# Fitting an antibody Fv to a surface of mixed charge and hydrophobicity

The chemical problem at this site was that leucine, methionine and proline side chains lay among charged ones, so a binder had to cover hydrophobic surface while accommodating both acids and bases. The target was a contact-dependent growth inhibition system immunity protein from Nocardiopsis dassonvillei. All structures and binding changes here were computational predictions, not observations.

Target sequence: MNRYKYRYDMIEHLFTAYLHQDWTIDGDSLEEVFQNVEPLQLLAPKIHGQIGQLLEENPTNEELEELFWGQWQTGYEPDDPEGEDWVGTLKRIMDICEGYMDKKSSREGE

Starting Fv: VH: QVQLVQSGAEVKKPGSSVKVSCKVSGGSFKDDAFNWVRQAPGQGLEWMGRIIVVLGEINYAQKFQGRVTITADESTSTAYMELSSLRSEDTAVYYCARLDLLFDDYIWGQGTMVTVSS VL: DIQMTQSPSSLSASVGDRVTITCQASQDIGLSVNWYQHKPGKAPNLLISDASNLQTGVPSRFSGSGSGTHFTFTISSLQPEDIATYYCQHDYFFNTGTFGQGTKLEIK

This is the structural model for those sequences.
Amino acid sequence: MNRYKYRYDMIEHLFTAYLHQDWTIDGDSLEEVFQNVEPLQLLAPKIHGQIGQLLEENPTNEELEELFWGQWQTGYEPDDPEGEDWVGTLKRIMDICEGYMDKKSSREGE
Amino acid sequence: QVQLVQSGAEVKKPGSSVKVSCKVSGGSFKDDAFNWVRQAPGQGLEWMGRIIVVLGEINYAQKFQGRVTITADESTSTAYMELSSLRSEDTAVYYCARLDLLFDDYIWGQGTMVTVSS
Amino acid sequence: DIQMTQSPSSLSASVGDRVTITCQASQDIGLSVNWYQHKPGKAPNLLISDASNLQTGVPSRFSGSGSGTHFTFTISSLQPEDIATYYCQHDYFFNTGTFGQGTKLEIK
Repeated sequence: MNRYKYRYDMIEHLFTAYLHQDWTIDGDSLEEVFQNVEPLQLLAPKIHGQIGQLLEENPTNEELEELFWGQWQTGYEPDDPEGEDWVGTLKRIMDICEGYMDKKSSREGE
Repeated sequence: QVQLVQSGAEVKKPGSSVKVSCKVSGGSFKDDAFNWVRQAPGQGLEWMGRIIVVLGEINYAQKFQGRVTITADESTSTAYMELSSLRSEDTAVYYCARLDLLFDDYIWGQGTMVTVSS
Repeated sequence: DIQMTQSPSSLSASVGDRVTITCQASQDIGLSVNWYQHKPGKAPNLLISDASNLQTGVPSRFSGSGSGTHFTFTISSLQPEDIATYYCQHDYFFNTGTFGQGTKLEIK
């Protein structure tokens, strides 16, 4: 059993509910999926935090492959033009999430 | 100010159903999740289920699966919990608890006393 | 469903004492534990989220720690207003929100 399976509900939800086998119905890229799916924008701070926690555990790419493809059965594949592995994909998702976290900060500054 | 107002106390007979409402005023409803929690006299808190409104996603505690139905009505900003096949041990105060997903802030309703007696 | 086993069931302590309450999860749940304070006649009050994150406005004498299957809630110096029943809760947002059995805290 993968030791991460029951620890990251926000990551699990992203990959099982939106990045499923037919995920491109919501967009042609991770950026477009987040842009087109309002619930992901709302959850972005929580997704960002859990990815950070996961990466701090220093998972191997093999562990992440077993988690994402073996356990959660995501349809998403890391983007090969950049030679990206799962760690790189997770970091890119964190960057995307950061773009939506400024909404809350901006509202508080008013 | 966001407020949660629950429906009033109810007295029910065994075998019947109860539907408790939780109306949100003063805030956004779509960005909310609602937990339903009960407490029987002399007992601890018991989680019954959750609805995440923006997702339309609902999860039930296994104990209540098949007897509980949780819904939300965006047009009236009201969450509902219906418990069927009532027994005397379902006598409890029923709470709705709202999580504002944008601000990560919890607000609880005042509670609804449901008494099941013959 | 994941079960949360809380210990002790009740606790009597003096003002100024350090109070410790523990919670055991039936499987590894990472940091997915909240701690609630519940006083008679009031709604439950969230004190700590994600095992250790103190909620806004909650006094610093309250703290939480742990990960995996074992979690600890601590009041560093008990105050008279801390008389309540305390609950751990496993909150796996897209799945469950199970409460422990509670710990009734009384002042000697």

Numbering runs sequentially along each chain, without an antibody scheme. Each mutant was built on and compared with the best design so far, called the template.

## The heavy-chain loops and the target's helices

The first mutant combined heavy-chain D31E and F103L. D31, in CDR-H1, had rested against target L42, while F103, in CDR-H3, had grazed target K104. Due to these mutations, the predicted interaction was reinforced, and this became the template. E31 only brushed L42 and L103 had no steady contact, but heavy-chain K30 reached target L42, and heavy-chain V54 and L55 reached target L43. Any benefit was probably indirect.

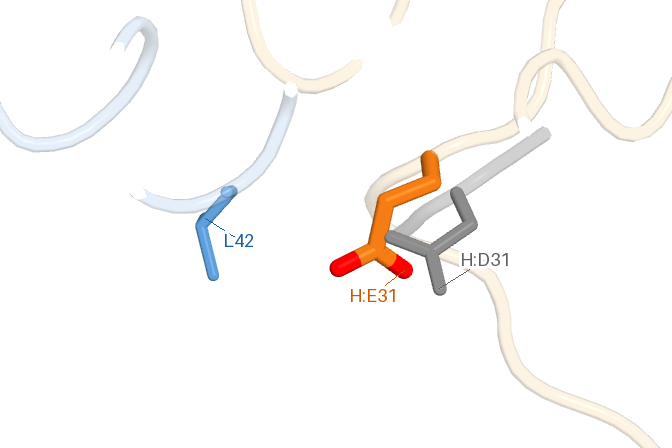
Heavy-chain D31E beside target L42, with the old side chain gray, the new one orange and target residues blue. Dashes in these pictures mark polar contacts in a single prediction; a bond that most other predictions lack is treated as absent in the text.

Next came heavy-chain D104T with light-chain Y92W. D104 had formed a salt bridge with target K46. Y92, in CDR-L3, had lain along target Y6 through D9, hydrogen-bonding to E12 and the D9 backbone. Predicted binding by this mutant trailed that of the template. The pose shifted, T104 merely skimmed target P45, and W92 kept only Y6 and D9. Either mutation's lost polar contacts could have been responsible.

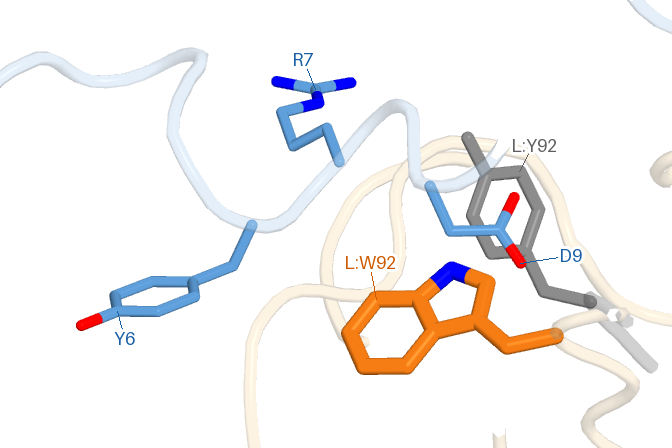
Light-chain Y92W with target Y6, R7 and D9.

Heavy-chain V54T and L55Y altered CDR-H2, where V54 had covered target P39, L42 and L43, and L55 had met H13 and L43. The computed consequence was weakened binding. In a shifted pose, Y55 contacted target Y18, P39 and L43 and hydrogen-bonded to the P39 backbone, but T54 retained only P39. A hydroxyl may have suited the leucine patch poorly.

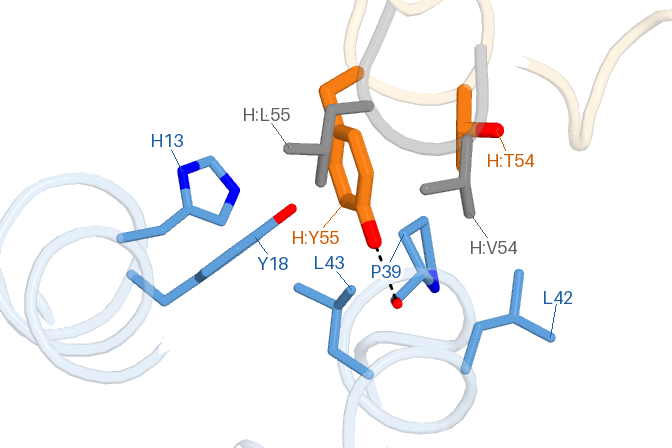
Heavy-chain V54T and L55Y with target H13, Y18, P39, L42 and L43.

Heavy-chain L102M replaced a CDR-H3 leucine that sat against target L43 and P45. With L102M, the binder was expected to bind less tightly. Methionine touched target L42, P45 and K104 but left L43, as did heavy-chain V54. Since hydrophobicity was retained, leucine's compact, branched shape probably mattered.

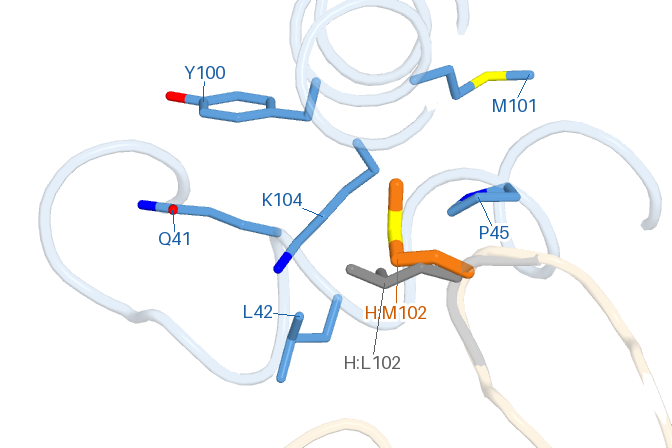
Heavy-chain L102M with target L42, P45 and K104.

Heavy-chain L102F changed the same leucine, alongside heavy-chain E31D, which shortened the acid brushing target L42. The pair likely disfavored complex formation. D31 contacted L42 and formed a salt bridge with target R107, while F102 traded L43 and P45 for L42 and K104. The ring may have fitted poorly, although the reversion at position 31 confounded that reading.

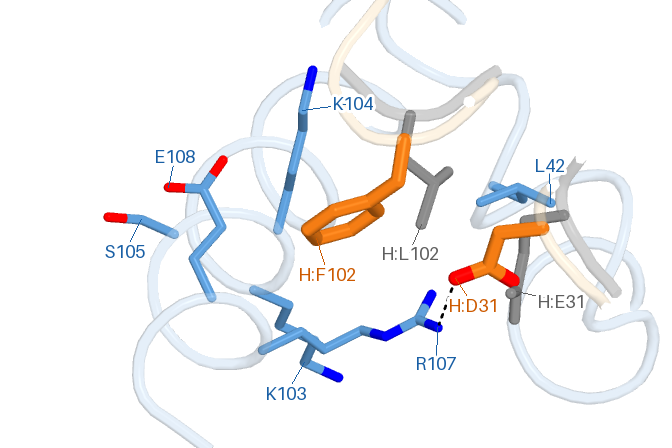
Heavy-chain E31D and L102F with target L42, K104 and R107.

## CDR-H3, the light chain and the target's N-terminal stretch

Light-chain Y92S and N95S removed the tyrosine spanning target Y6 through D9 and E12, plus an asparagine that grazed Y6. The modelled hold on the target became looser. S95 settled against Y6, but S92 hardly reached D9. Serine was presumably too short to replace the ring or place its hydroxyl near E12.

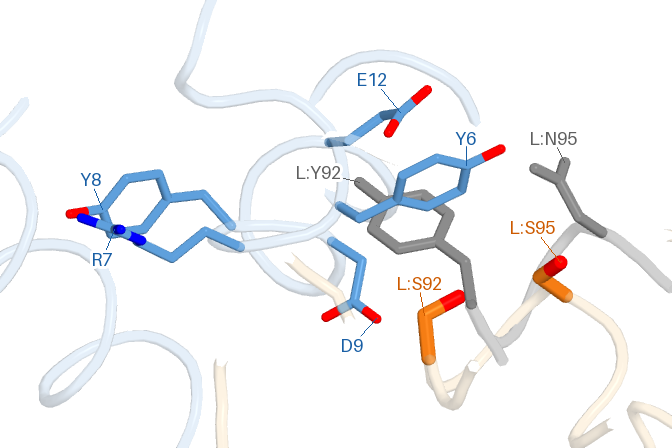
Light-chain Y92S and N95S with target Y6, R7, Y8, D9 and E12.

Heavy-chain D104V removed the acid paired with target K46, while light-chain G30M added a side chain where CDR-L1 had skimmed target K5 and Y6. Due to these mutations, the predicted interaction was severely undermined. M30 met target R7 and Y8, but V104 had no steady partner, and heavy-chain L101 and L102 left target L43. An uncompensated loss at K46 or an altered glycine loop could each have contributed.

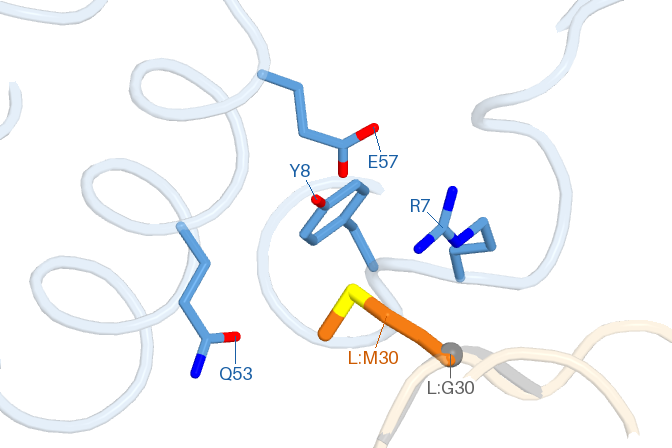
Light-chain G30M with target R7, Y8, Q53 and E57.

Heavy-chain L101W was paired with light-chain Q27V. L101 had contacted target M10 and L43, and Q27 had hydrogen-bonded to target Y6. Computed binding fell far behind the template's. The pose moved, W101 exchanged M10 for K46, and V27 lost touch with the target. Tryptophan may have been too bulky, and valine's side chain could not hydrogen-bond.

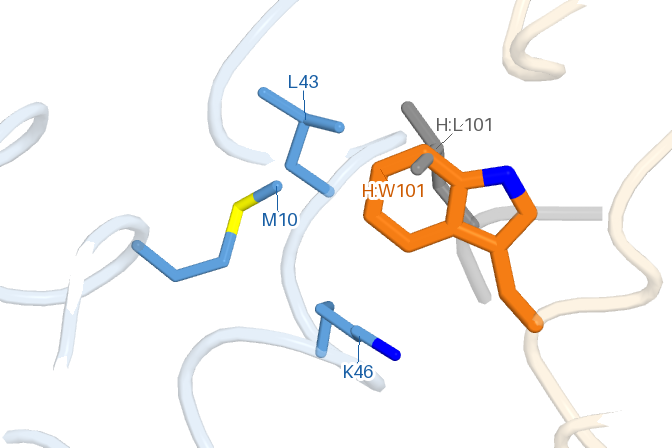
Heavy-chain L101W with target M10, L43 and K46.

Heavy-chain L101F put another ring at that leucine between target M10 and L43. It came with light-chain S32E, replacing a serine hydrogen-bonded to the target Y6 backbone. The predicted consequence was greatly weakened binding. The pose shifted and F101 kept only L43. E32 hydrogen-bonded to target Q50 but sat near the like charge of D9. Repulsion and bulk were both plausible causes.

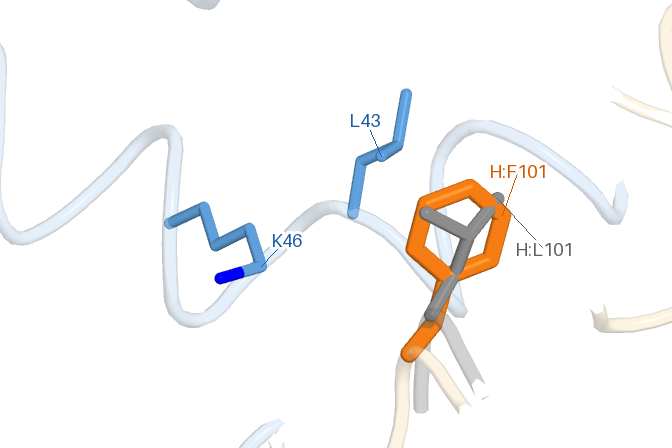
Heavy-chain L101F with target L43 and K46.

Light-chain Y92S was then made alone, again removing the ring along target Y6 through D9 and the hydroxyl near E12. With Y92S, the binder was expected to bind less tightly. Serine only grazed Y6 and D9, the pose shifted, and heavy-chain L101 and L102 came off target L43. This isolated the tyrosine's value and suggested that it also helped position the heavy chain.

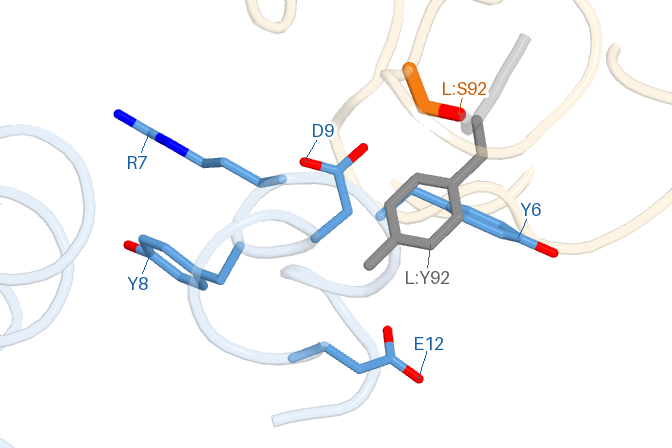
Light-chain Y92S with target Y6, R7, Y8, D9 and E12.

## CDR-H2 and CDR-L3

Heavy-chain L55W accompanied light-chain F94T. L55 had touched target H13 and L43, and F94 had touched target D9 and H13. The pair likely left complex formation about unchanged, and the template was kept. W55 spread over target M10, H13, P39 and L43, whereas T94 only brushed E12. A gain from one ring may have offset the loss of the other.

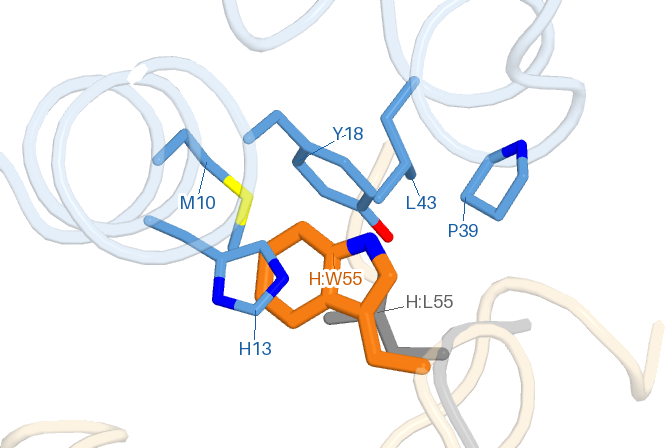
Heavy-chain L55W with target M10, H13, Y18, P39 and L43.

Heavy-chain L55N made that same contact with target H13 and L43 polar, while light-chain N95I replaced the asparagine grazing target Y6. The predicted effect was a looser hold. N55 hydrogen-bonded to target Y18 and touched P39, and I95 had no steady contact. The new bond perhaps failed to repay the lost hydrophobic cover.

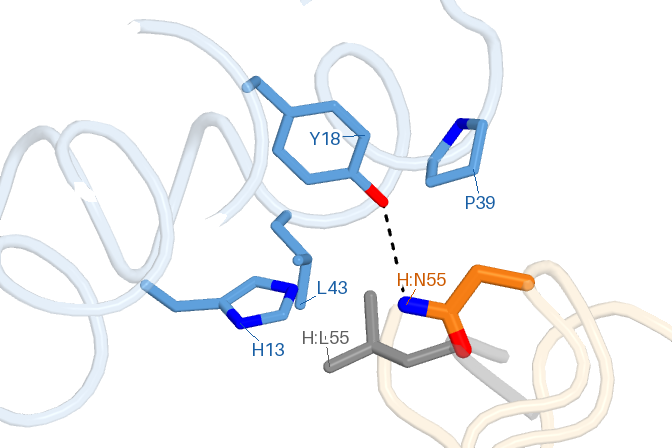
Heavy-chain L55N with target H13, Y18, P39 and L43.

Heavy-chain V54Q and light-chain F93W replaced the valine over target P39, L42 and L43 and a phenylalanine against target D9 and M10. Due to these mutations, the modelled interaction was undermined. In a shifted pose, W93 touched M10 and K46 and made a backbone hydrogen bond to D9, but Q54 kept only L42. As with threonine, polarity at heavy-chain 54 was a plausible but unisolated cause.

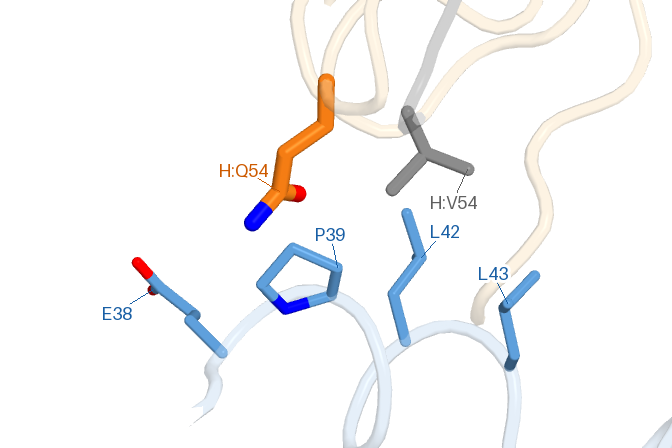
Heavy-chain V54Q with target E38, P39, L42 and L43.

## The CDR1 loops and the rim of the site

Heavy-chain K30R and D104L changed two charged residues. K30 had paired with target E38 and touched L42, and D104 had paired with target K46. Predicted binding surpassed that of the template, which this mutant replaced. R30 kept the E38 salt bridge and also lay against that residue, L104 rested on target P45 and K46, and heavy-chain E31 gained a salt bridge to target K104. The K46 ion pair was therefore dispensable here. Leucine may have reached the lysine's hydrocarbon stem where threonine and valine could not, though the credit could not be divided from K30R.

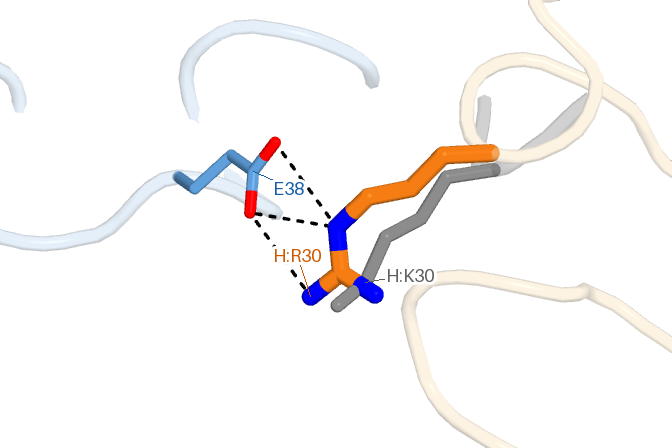
Heavy-chain K30R with target E38.

Heavy-chain L55F came with light-chain S32T. In the new template, L55 touched target P39 and S32 grazed target R7. The computed consequence was much weaker binding. F55 reached target H13, Y18, P39 and L43, and T32 contacted R7, but heavy-chain E31 lost target K104 and sat near the like-charged E38. That rearrangement may have been the cost. Bulk alone was a poor explanation, since the earlier mutant containing W55 had held level.

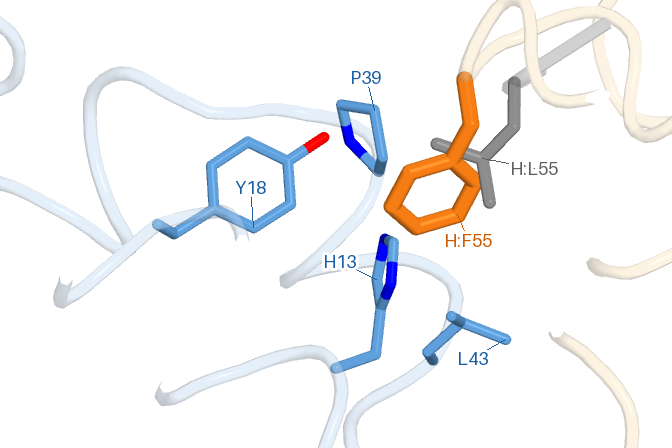
Heavy-chain L55F with target H13, Y18, P39 and L43.

Light-chain L31Y replaced a CDR-L1 leucine resting against target Q53. With L31Y, the binder was expected to bind more tightly, and this became the template. Tyrosine kept Q53 and added target Y8, while light-chain S67, in the framework, gained a hydrogen bond to target R7. The longer aromatic side chain probably bridged helix and loop better than leucine had.

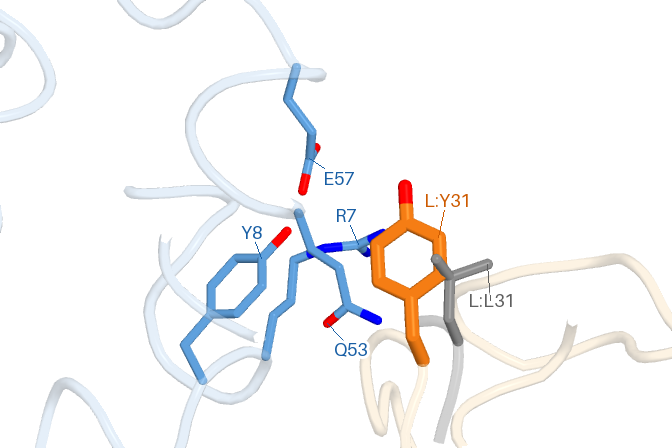
Light-chain L31Y with target R7, Y8, Q53 and E57.

Heavy-chain E31M and L102H replaced a glutamate that touched target L42 and paired with K104 and R107, and a leucine against target L42 and P45. The pair likely disfavored complex formation strongly. The pose shifted, M31 kept L42 without the salt bridges, and H102 hardly reached L42. Lost charge pairing and a polar ring on hydrophobic surface could both have hurt.

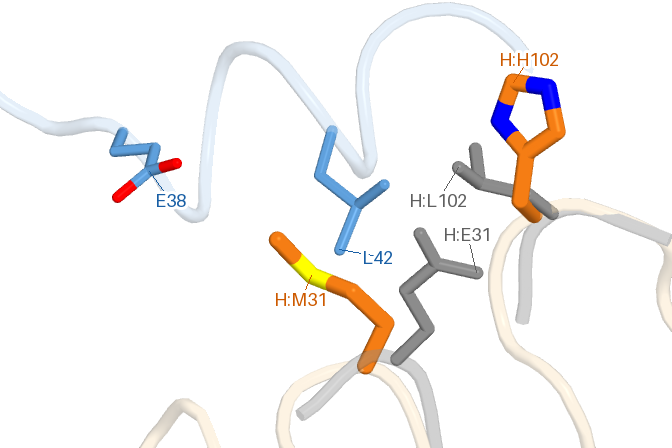
Heavy-chain E31M and L102H with target E38 and L42.

## What this target wants from a binder

The best design carried heavy-chain K30R, D31E, F103L and D104L with light-chain L31Y. It was predicted to bind far better than the starting Fv, with a confidently modelled interface.

Final Fv: VH: QVQLVQSGAEVKKPGSSVKVSCKVSGGSFREDAFNWVRQAPGQGLEWMGRIIVVLGEINYAQKFQGRVTITADESTSTAYMELSSLRSEDTAVYYCARLDLLLLDYIWGQGTMVTVSS VL: DIQMTQSPSSLSASVGDRVTITCQASQDIGYSVNWYQHKPGKAPNLLISDASNLQTGVPSRFSGSGSGTHFTFTISSLQPEDIATYYCQHDYFFNTGTFGQGTKLEIK

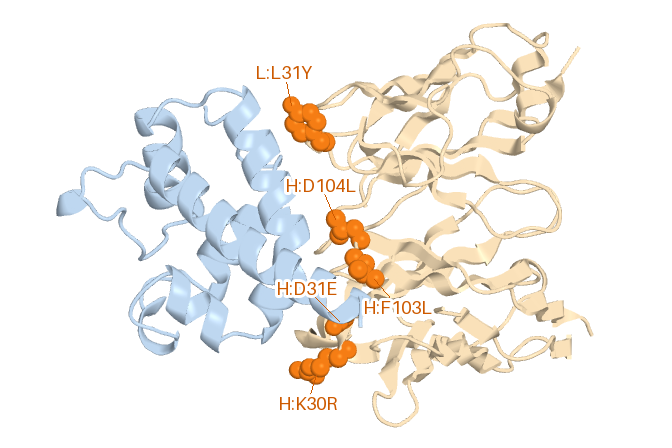
The final complex, with the target pale blue, the binder pale orange and side chains differing from the start as orange spheres.

The predictions favored aliphatic side chains over target P39, L42, L43, P45 and K46, supplied by heavy-chain V54, L55, L101, L102 and L104. Around that core they favored complementary charges: heavy-chain R30 for target E38, heavy-chain E31 for target K104 and R107, and light-chain D28 for target R7. Toward the target's N-terminus they favored aromatics, with light-chain Y31 spanning target Y8 and Q53, Y92 along Y6 and D9, and F93 and F94 covering M10 while their backbones hydrogen-bonded to D9.

The clearest things to avoid, each tested alone, were serine at light-chain 92 and methionine at heavy-chain 102. Paired mutations also argued, less directly, against rings at heavy-chain 101 and 102, polar residues at heavy-chain 54, threonine or valine at heavy-chain 104, losing the acid at heavy-chain 31, and placing an acid near target D9. Extra contacts alone did not ensure better predicted binding, especially when neighboring loops lost theirs.